# A helical minibinder on the surface of ribonuclease VapC

The binder covers a largely helical surface of ribonuclease VapC from an Anaerolineae bacterium, where exposed nonpolar side chains lie among arginines, serines and open stretches of backbone.

Target sequence: MTVLVDTSLLLAYAFARDSNHTAASKAVRASSGDTRIVPAPVLTELFYMVMVRLNYERAIQVFASTRAAFEIAALTESDMVRMQAIMEQYRDARFDYTDTAIMAVSERLNVTKILTFDHRDFSIFRPRHCNFLELLP

Starting binder, 74 residues: MRKEKVKLFDKAMEVVDDIIDDDEIHIPLMYAVALAMYAGSVEERKEKIKEYVGELSGLSDDVKEVSKRINEIL

Computed backbone of the complex, before any changes:
């Protein structure tokens, strides 16, 4: 089985004092038998947030650890075309770049399950490949 | 092979999560586990853990306990 993982999940996993740390750790352990994919923009956002919250050395460590434990997916041109269409269709939701990347990649890879704590934004989106994205935990 | 290494990573991180509640220790230990999982032998794996844990072990007995339990898993 394949799942996508967003920034909120990875931050909660890396930061032991995050209020969602226990839930994030359980979600990661439950996915040990899965292919768990991190779209490249998520990794960019993760690196930045660890650098700002702690320092550059810790950002390197989280970057390397994420690449070891998760598969990183680059965006394709077709993903970017789809992202723009999503942005234009959902102007009122004001999805950020990383959210639309996850949405586009989920459609391209036919993935229906997202590991995230940001359920509100993803629940607004109506994907083309399934009735709704399953948001966990 | 990759999935087996991911399972070992997750098992080791369960130990870390069980014991460590400091971000400044948790993140370097996560990195040490990642490096160890891609070592070419059990001996190299243990050496990488010892190297990175040694830098942290002056900080608390918790780090020493984590190292011991992780070495039993790996």
């Amino acid at each position: 089985m394949t799942v996508l993982v967003d920034t909120s999940l990875l931050l909660a996993y890396a930061f032991a004092r995050d209020s969602n740390h226990t839930a994030a750790s359980k979600a990661v352990r439950a996915s040990s038998g899965d292919t768990r994919i991190v779209p490249a923009p998520v990794l960019t956002e993760l690196f930045y947030m660890v650098m700002v919250r702690l320092n550059y050395e810790r950002a390197i460590q989280v970057f390397a650890s994420t690449r070891a434990a998760f598969e990183i997916a680059a965006l394709t041109e077709s993903d970017m075309v789809r992202m723009q269409a999503i942005m234009e269709q959902y102007r009122d939701a004001r999805f950020d770049y990383t959210d639309t990347a996850i949405m586009a990649v989920s459609e391209r890879l036919n993935v229906t399950k997202i590991l995230t704590f940001d359920h509100r934004d993803f629940s607004i989106f109506r994907p083309r490949h399934c009735n709704f994205l399953e948001l966990l935990p | 092979m990759r999935k087996e290494k991911v399972k070992l990573f997750d098992k080791a991180m369960e130990v870390v999560d069980d014991i460590i509640d400091d971000d400044e220790i948790h993140i370097p230990l996560m990195y040490a586990v990642a490096l160890a999982m891609y070592a070419g032998s059990v001996e190299e794996r243990k050496e990488k853990i010892k190297e990175y844990v040694g830098e942290l072990s002056g900080l608390s007995d918790d780090v020493k306990e984590v190292s011991k339990r992780i070495n039993e898993i790996l």

The binder's first helix runs past the target's Tyr13, His21, Ser25, Arg29, Ser32 and Arg36. Its second helix begins at the target's Phe15–Arg17 loop and crosses the target helix that bears Arg58, Val62 and Ser65. All structures and outcomes here are computed, and none comes from an experiment. Each mutant is compared with the parent sequence, meaning the best design up to that point.

## The polar contacts and the N-terminus

D10E + D17E + E24V: a far worse binder, by prediction. In the parent sequence, binder Asp10 hydrogen-bonds to target Ser32 and forms a salt bridge with Arg36. Binder Asp17 bonds to target His21 and Ser25, and binder Glu24 pairs with target Arg58. The mutant lengthens two acids and removes the third, and it has no reliable modelled placement, so the loss cannot be traced to one replacement.

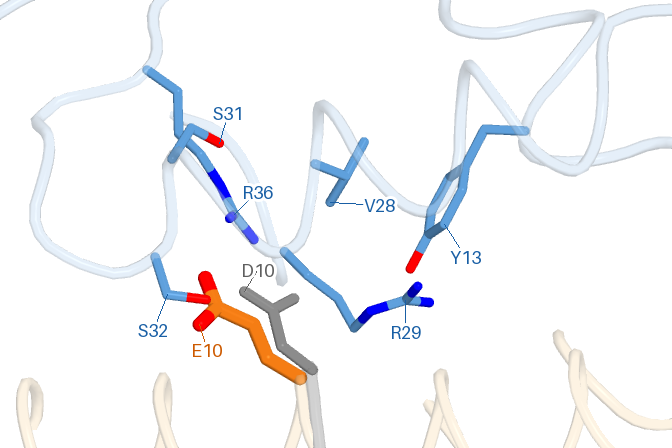
D10E, laid onto the earlier design's pose near target Arg29, Ser32 and Arg36, with the old side chain gray, the new one orange and target residues blue. In every panel, a dashed line is a polar contact in that particular model; the text follows the consensus of the predictions, so the two can differ.

With R2H, the predicted result is a much tighter binder than the parent sequence. Binder Arg2 hydrogen-bonds to the target backbone at Arg67, Ala68 and Phe70, whereas His2 makes no lasting contact. Binder Met1 now lies against target Ala68, Ala69 and Phe70, although binder Pro28 and Tyr38 lose some packing. Removing the arginine may free the terminus to settle on this nonpolar patch. R2H is carried forward.

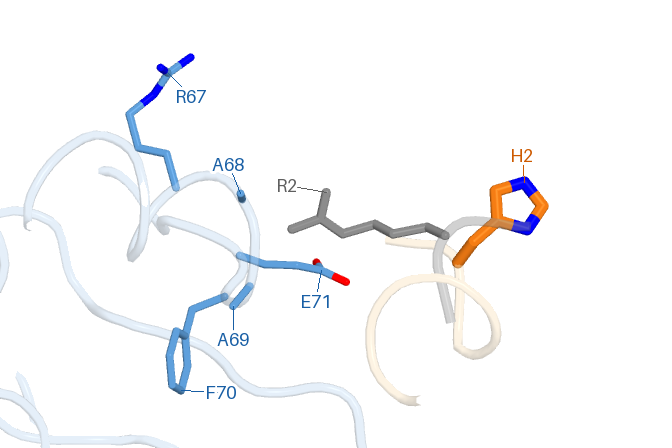
R2H beside target residues Arg67 to Glu71.

E14Q + D17S + A34G roughly matches the parent sequence in predicted binding. Binder Gln14 only grazes target Arg29, on which Glu14 packs, and Gly34 gives up the alanine's contact with target Ser65. Binder Ser17 bonds to target His21 and Ser25, where this parent's Asp17 bonds only to Ser25, so a small hydroxyl can serve here. The parent sequence is kept.

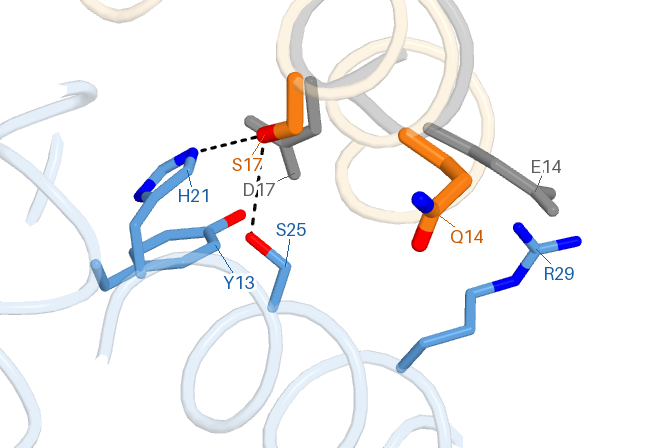
D17S and E14Q with target Tyr13, His21, Ser25 and Arg29.

## The connecting loop and the flanking positions

Predicted affinity for K7Y + D21Q + P28Y goes down. Binder Lys7 rests on target Ser32, the backbone of loop residue Asp21 bonds to target Arg17, and binder Pro28 packs on target Arg58. All three replacements merely skim the target, and binder Met1 loses much of its hold. New contacts from binder Glu24 to target Leu54 and Asn55 apparently do not compensate.

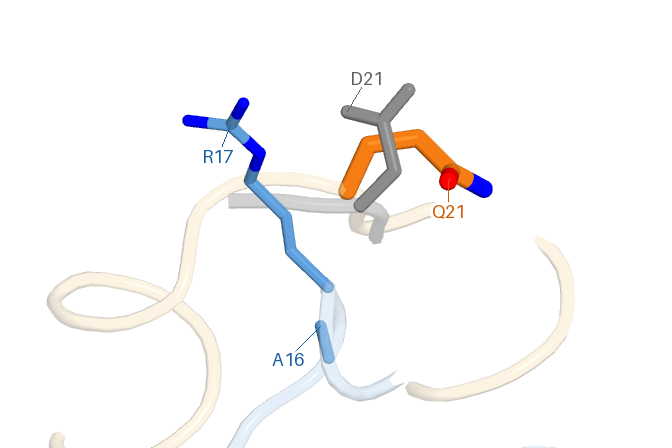
D21Q beside target Ala16 and Arg17.

For the binder carrying A34G, modelled association is on par with the parent sequence. Losing this methyl group from the second helix removes packing on target Ser65, and the backbone bond from binder Tyr31 to that serine also goes. Both contacts seem dispensable, but the glycine brings no advantage and is not kept.

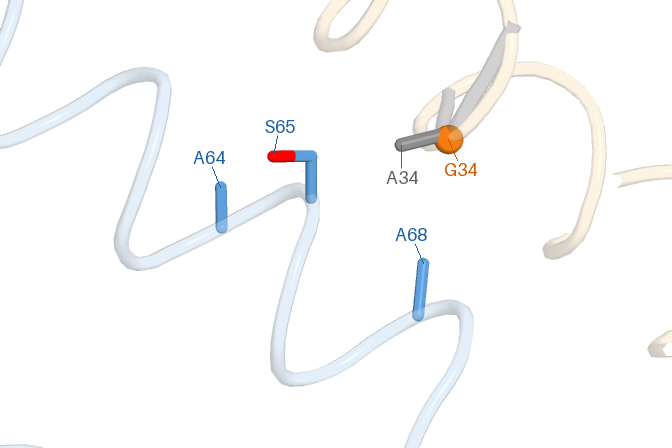
A34G near target Ala64, Ser65 and Ala68.

E14Q: essentially no change in predicted binding. The binder's glutamine packs on target Arg29 as the glutamate does. An acid beside an arginine might suggest a salt bridge, but the contact here is one of packing, which an amide of similar size can supply. The parent sequence stands.

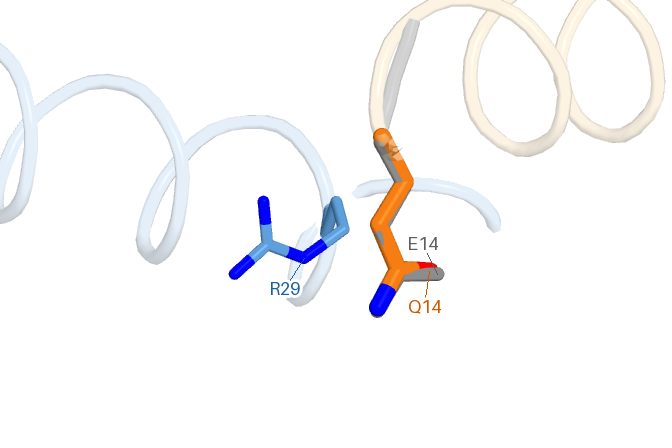
E14Q beside target Arg29.

## The middle of the first helix

D10Y + D23W + P28D is expected to bind far more loosely than the parent sequence, and no dependable complex emerges. Aromatic rings displace two binder acids: Asp10, which engages target Ser32 and Arg36, and Asp23, which bonds to the backbone of target Ala16 and Arg17. A charge also replaces binder Pro28 beside target Arg58. Any of these could contribute.

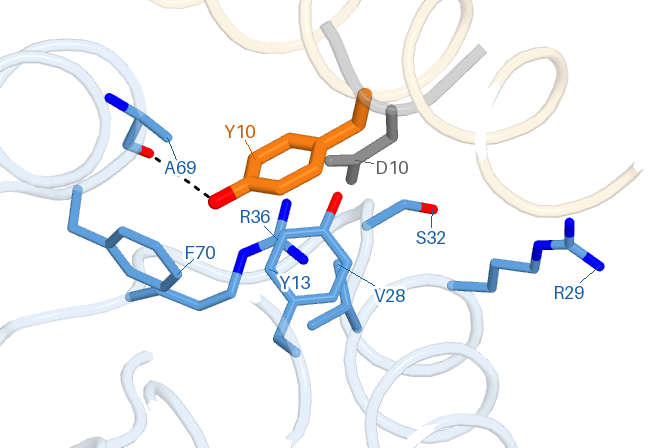
D10Y among target Tyr13, Arg29, Ser32 and Arg36.

M13R falls far short of the parent sequence in predicted binding. Binder Met13 scarcely reaches target Tyr13, while the arginine packs on it and hydrogen-bonds to both its side chain and its backbone. Elsewhere, binder Phe9 gains packing, but Met1, Lys3 and Val6 lose contacts with target Glu71, Gly33 and Ser32, respectively. Accommodating a long, charged side chain may shift the helix at a cost that the new bonds cannot repay.

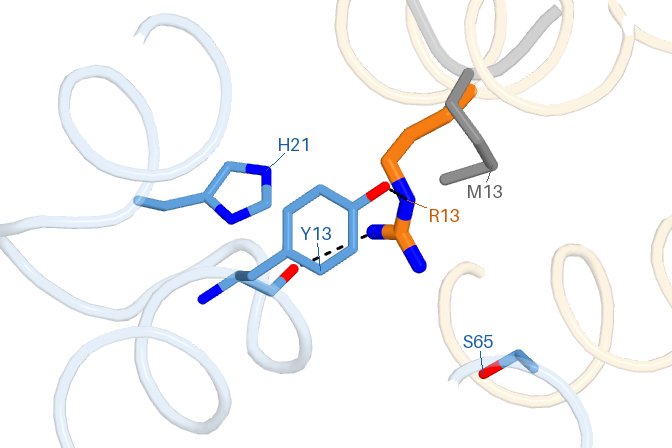
M13R with target Tyr13, His21 and Ser65.

Computed affinity for D10Y + E14M + E24K drops sharply, and the binder's position is left uncertain. The mutant removes the binder acids facing target Arg36, Arg29 and Arg58, and puts a positive charge opposite the last. Poorer charge complementarity is a plausible cause. Every mutant that alters binder Asp10 lacks a reliable pose, though none alters it alone.

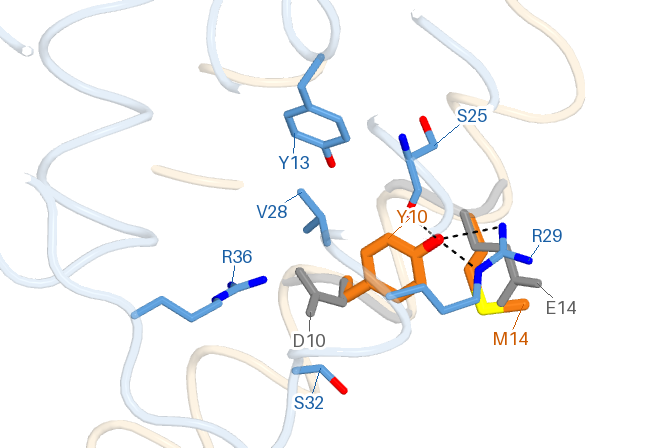
D10Y and E14M near target Ser25, Arg29, Ser32 and Arg36.

## The second helix and the target loop

With D21T + D23P + Y38F, modelled association is strongly disfavored relative to the parent sequence. Binder Pro23 packs on target Phe15 and Arg17 but cannot reproduce the aspartate's bonds to the loop backbone. Binder Thr21 loses the backbone bond to target Arg17, and Phe38 lacks even the tyrosine's faint contact near target Ala68. Lost hydrogen bonding to the loop is a likely factor, although the replacements act together.

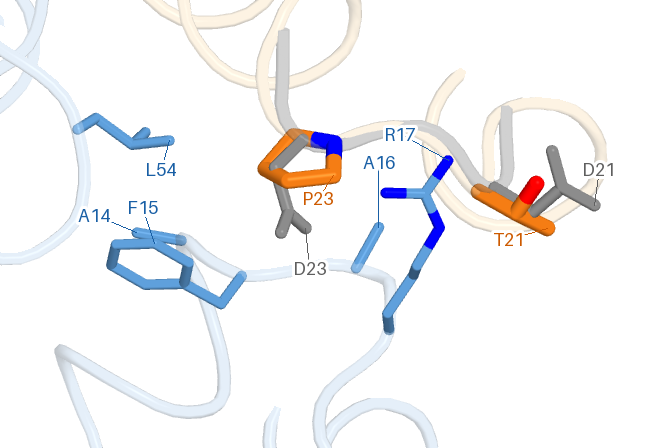
D23P and D21T beside target Phe15, Ala16 and Arg17.

D23F: a much worse binder in the prediction. The binder's new ring packs on target Phe15 and Leu54, a reasonable hydrophobic match, but the bonds to the backbone of Ala16 and Arg17 disappear. Binder Asp17 and His26 also lose some packing. This single replacement suggests that the loop needs a hydrogen-bond acceptor more than additional nonpolar contact.

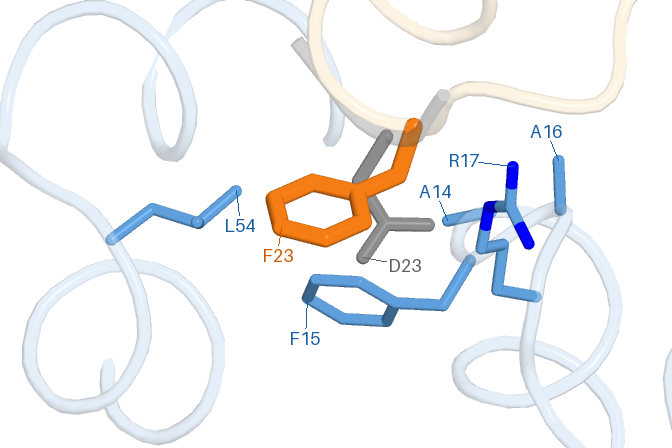
D23F with target Phe15, Ala16, Arg17 and Leu54.

P28T yields a looser predicted binder than the parent sequence. Binder Thr28 trades the proline's packing on target Arg58 for a hydrogen bond to target Gln61. Binder Glu24 again gains contacts with target Leu54 and Asn55, while binder Met1 lets go of target Glu71. Nonpolar contact with the arginine may be worth more than the new bond.

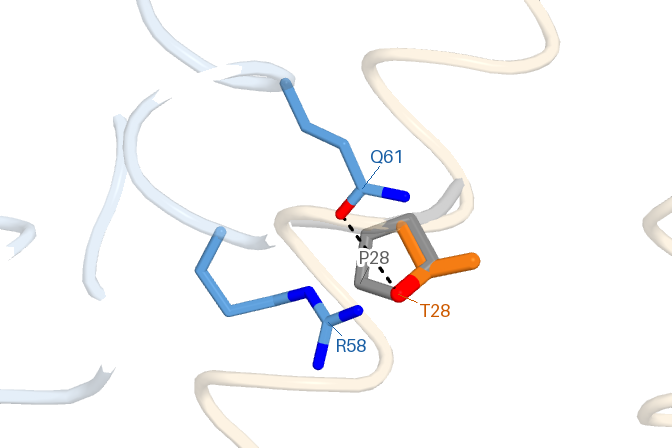
P28T between target Arg58 and Gln61.

D23E ranks level with the parent sequence in predicted binding and is not adopted. The binder's glutamate preserves the bonds to the backbone of target Ala16 and Arg17 and also reaches Leu54. Binder His26 loses its packing on target Ala14, just as with D23F, so that loss probably does not explain the phenylalanine's result. The carboxylate appears to matter more than the length of its stem.

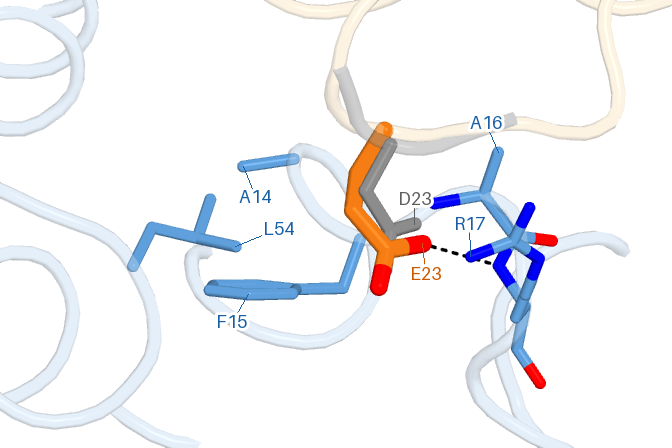
D23E with target Phe15, Ala16, Arg17 and Leu54.

Predicted affinity for M30Y falls. Binder Met30 fits among target Tyr13, Ala14, Val62 and Ser65, and the tyrosine retains these neighbors except Val62. Contacts made by binder Met1 and Lys3 are lost too. A flexible methionine probably follows this recess better than a rigid ring with a polar tip.

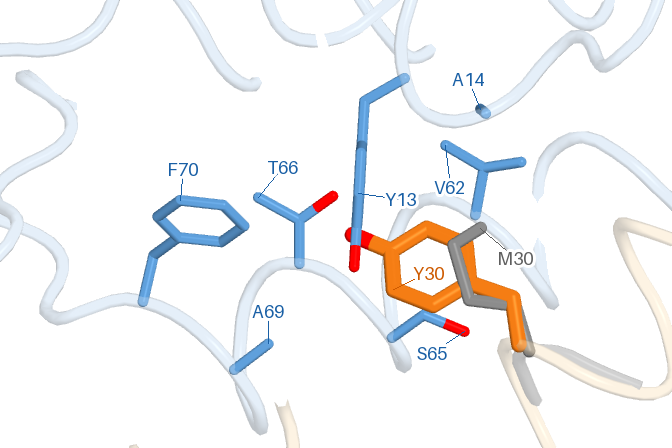
M30Y among target Tyr13, Ala14, Val62 and Ser65.

## The outer contacts of both helices

For E14Q + D17S + P28M, modelled association is favored over the parent sequence. Binder Gln14 stays on target Arg29, Ser17 bonds to target His21 and Ser25, and Met28 packs on target Arg58, while binder Asp21 loses its backbone bond to target Arg17. Binder Glu24 gains contacts with target Leu54 and Asn55, but it does so in both less favorable Tyr28 and Thr28 mutants too, so these cannot explain the gain alone. Because E14Q and D17S make no difference alongside A34G, Met28 is a plausible contributor, but it is never tested by itself. All three replacements are carried forward.

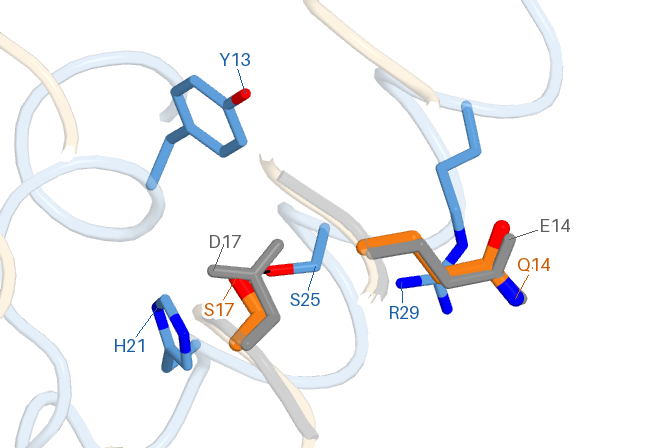
D17S and E14Q with target Tyr13, His21, Ser25 and Arg29.

V6I: no appreciable change in predicted binding. The binder's isoleucine rests on target Ser32 as the valine does, and binder Asp21 recovers its backbone bond to target Arg17. The extra carbon finds no new partner, and the parent sequence is retained.

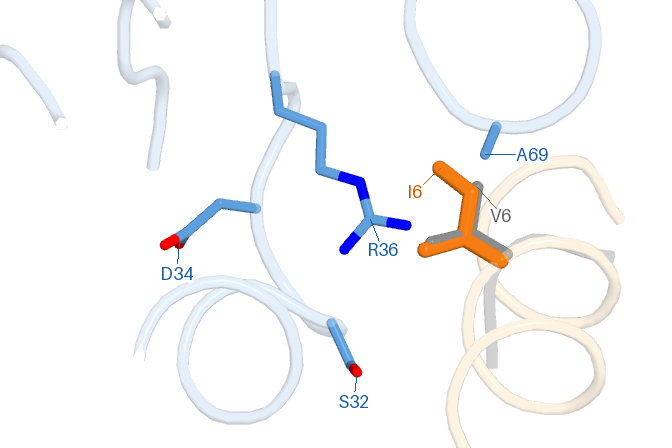
V6I near target Ser32, Asp34, Arg36 and Ala69.

V6G + Q14T + Y31T is expected to bind more loosely than the parent sequence. Binder Gly6 and Thr14 all but lose touch with target Ser32 and Arg29, respectively. Binder Thr31 packs on target Gln61 and bonds to its backbone but gives up the tyrosine's contacts with Ala64 and Ser65, and binder Met30 leaves target Val62. Each side chain shrinks, so reduced packing is a reasonable explanation, though the individual shares are unknown.

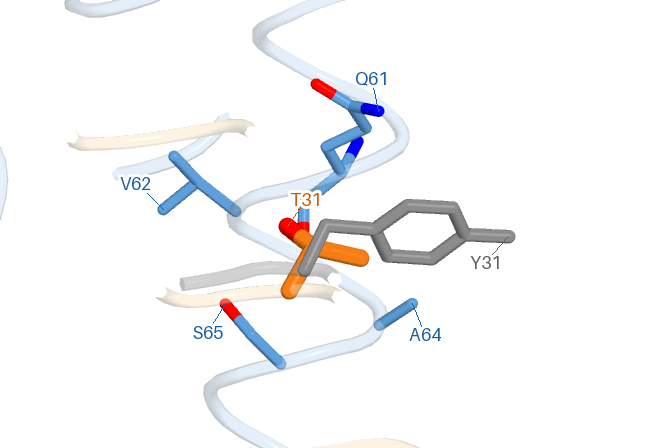
Y31T beside target Gln61, Val62, Ala64 and Ser65.

## The complete interface

The best design carries R2H + E14Q + D17S + P28M. It has a confidently modelled interface and is predicted to bind far better than the starting sequence.

Final binder: MHKEKVKLFDKAMQVVSDIIDDDEIHIMLMYAVALAMYAGSVEERKEKIKEYVGELSGLSDDVKEVSKRINEIL

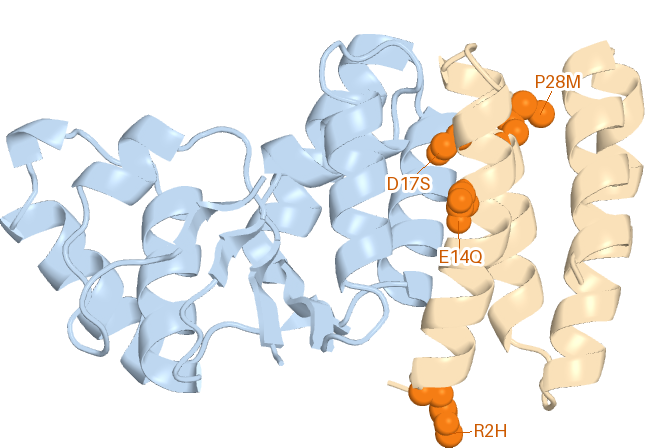
The final complex, with the target pale blue, the binder pale orange and the side chains that differ from the start shown as orange spheres.

On the binder's second helix, the predictions favor an acid at position 23, either aspartate or glutamate, to bond with the backbone of target Ala16 and Arg17. They prefer methionine to tyrosine at 30, and nonpolar packing against target Arg58 at 28, where the best design has methionine. Binder His26, Ile27 and Tyr31 complete this face, though none is tested alone.

At the binder's N-terminus, the predictions favor histidine over arginine at 2, with Met1 lying along target Ala68 to Glu71. Binder Asp10 and Glu24 are best left paired with target Arg36 and Arg58, on the evidence of combined replacements only. Binder position 6 accepts valine or isoleucine, 14 glutamate or glutamine, and 17 aspartate or serine.

The predictions discourage arginine at binder position 13, phenylalanine at 23, threonine at 28, and shrinking positions 6, 14 and 31 together. On this surface, a new hydrogen bond or a larger side chain is often a poor exchange for the contacts it disturbs.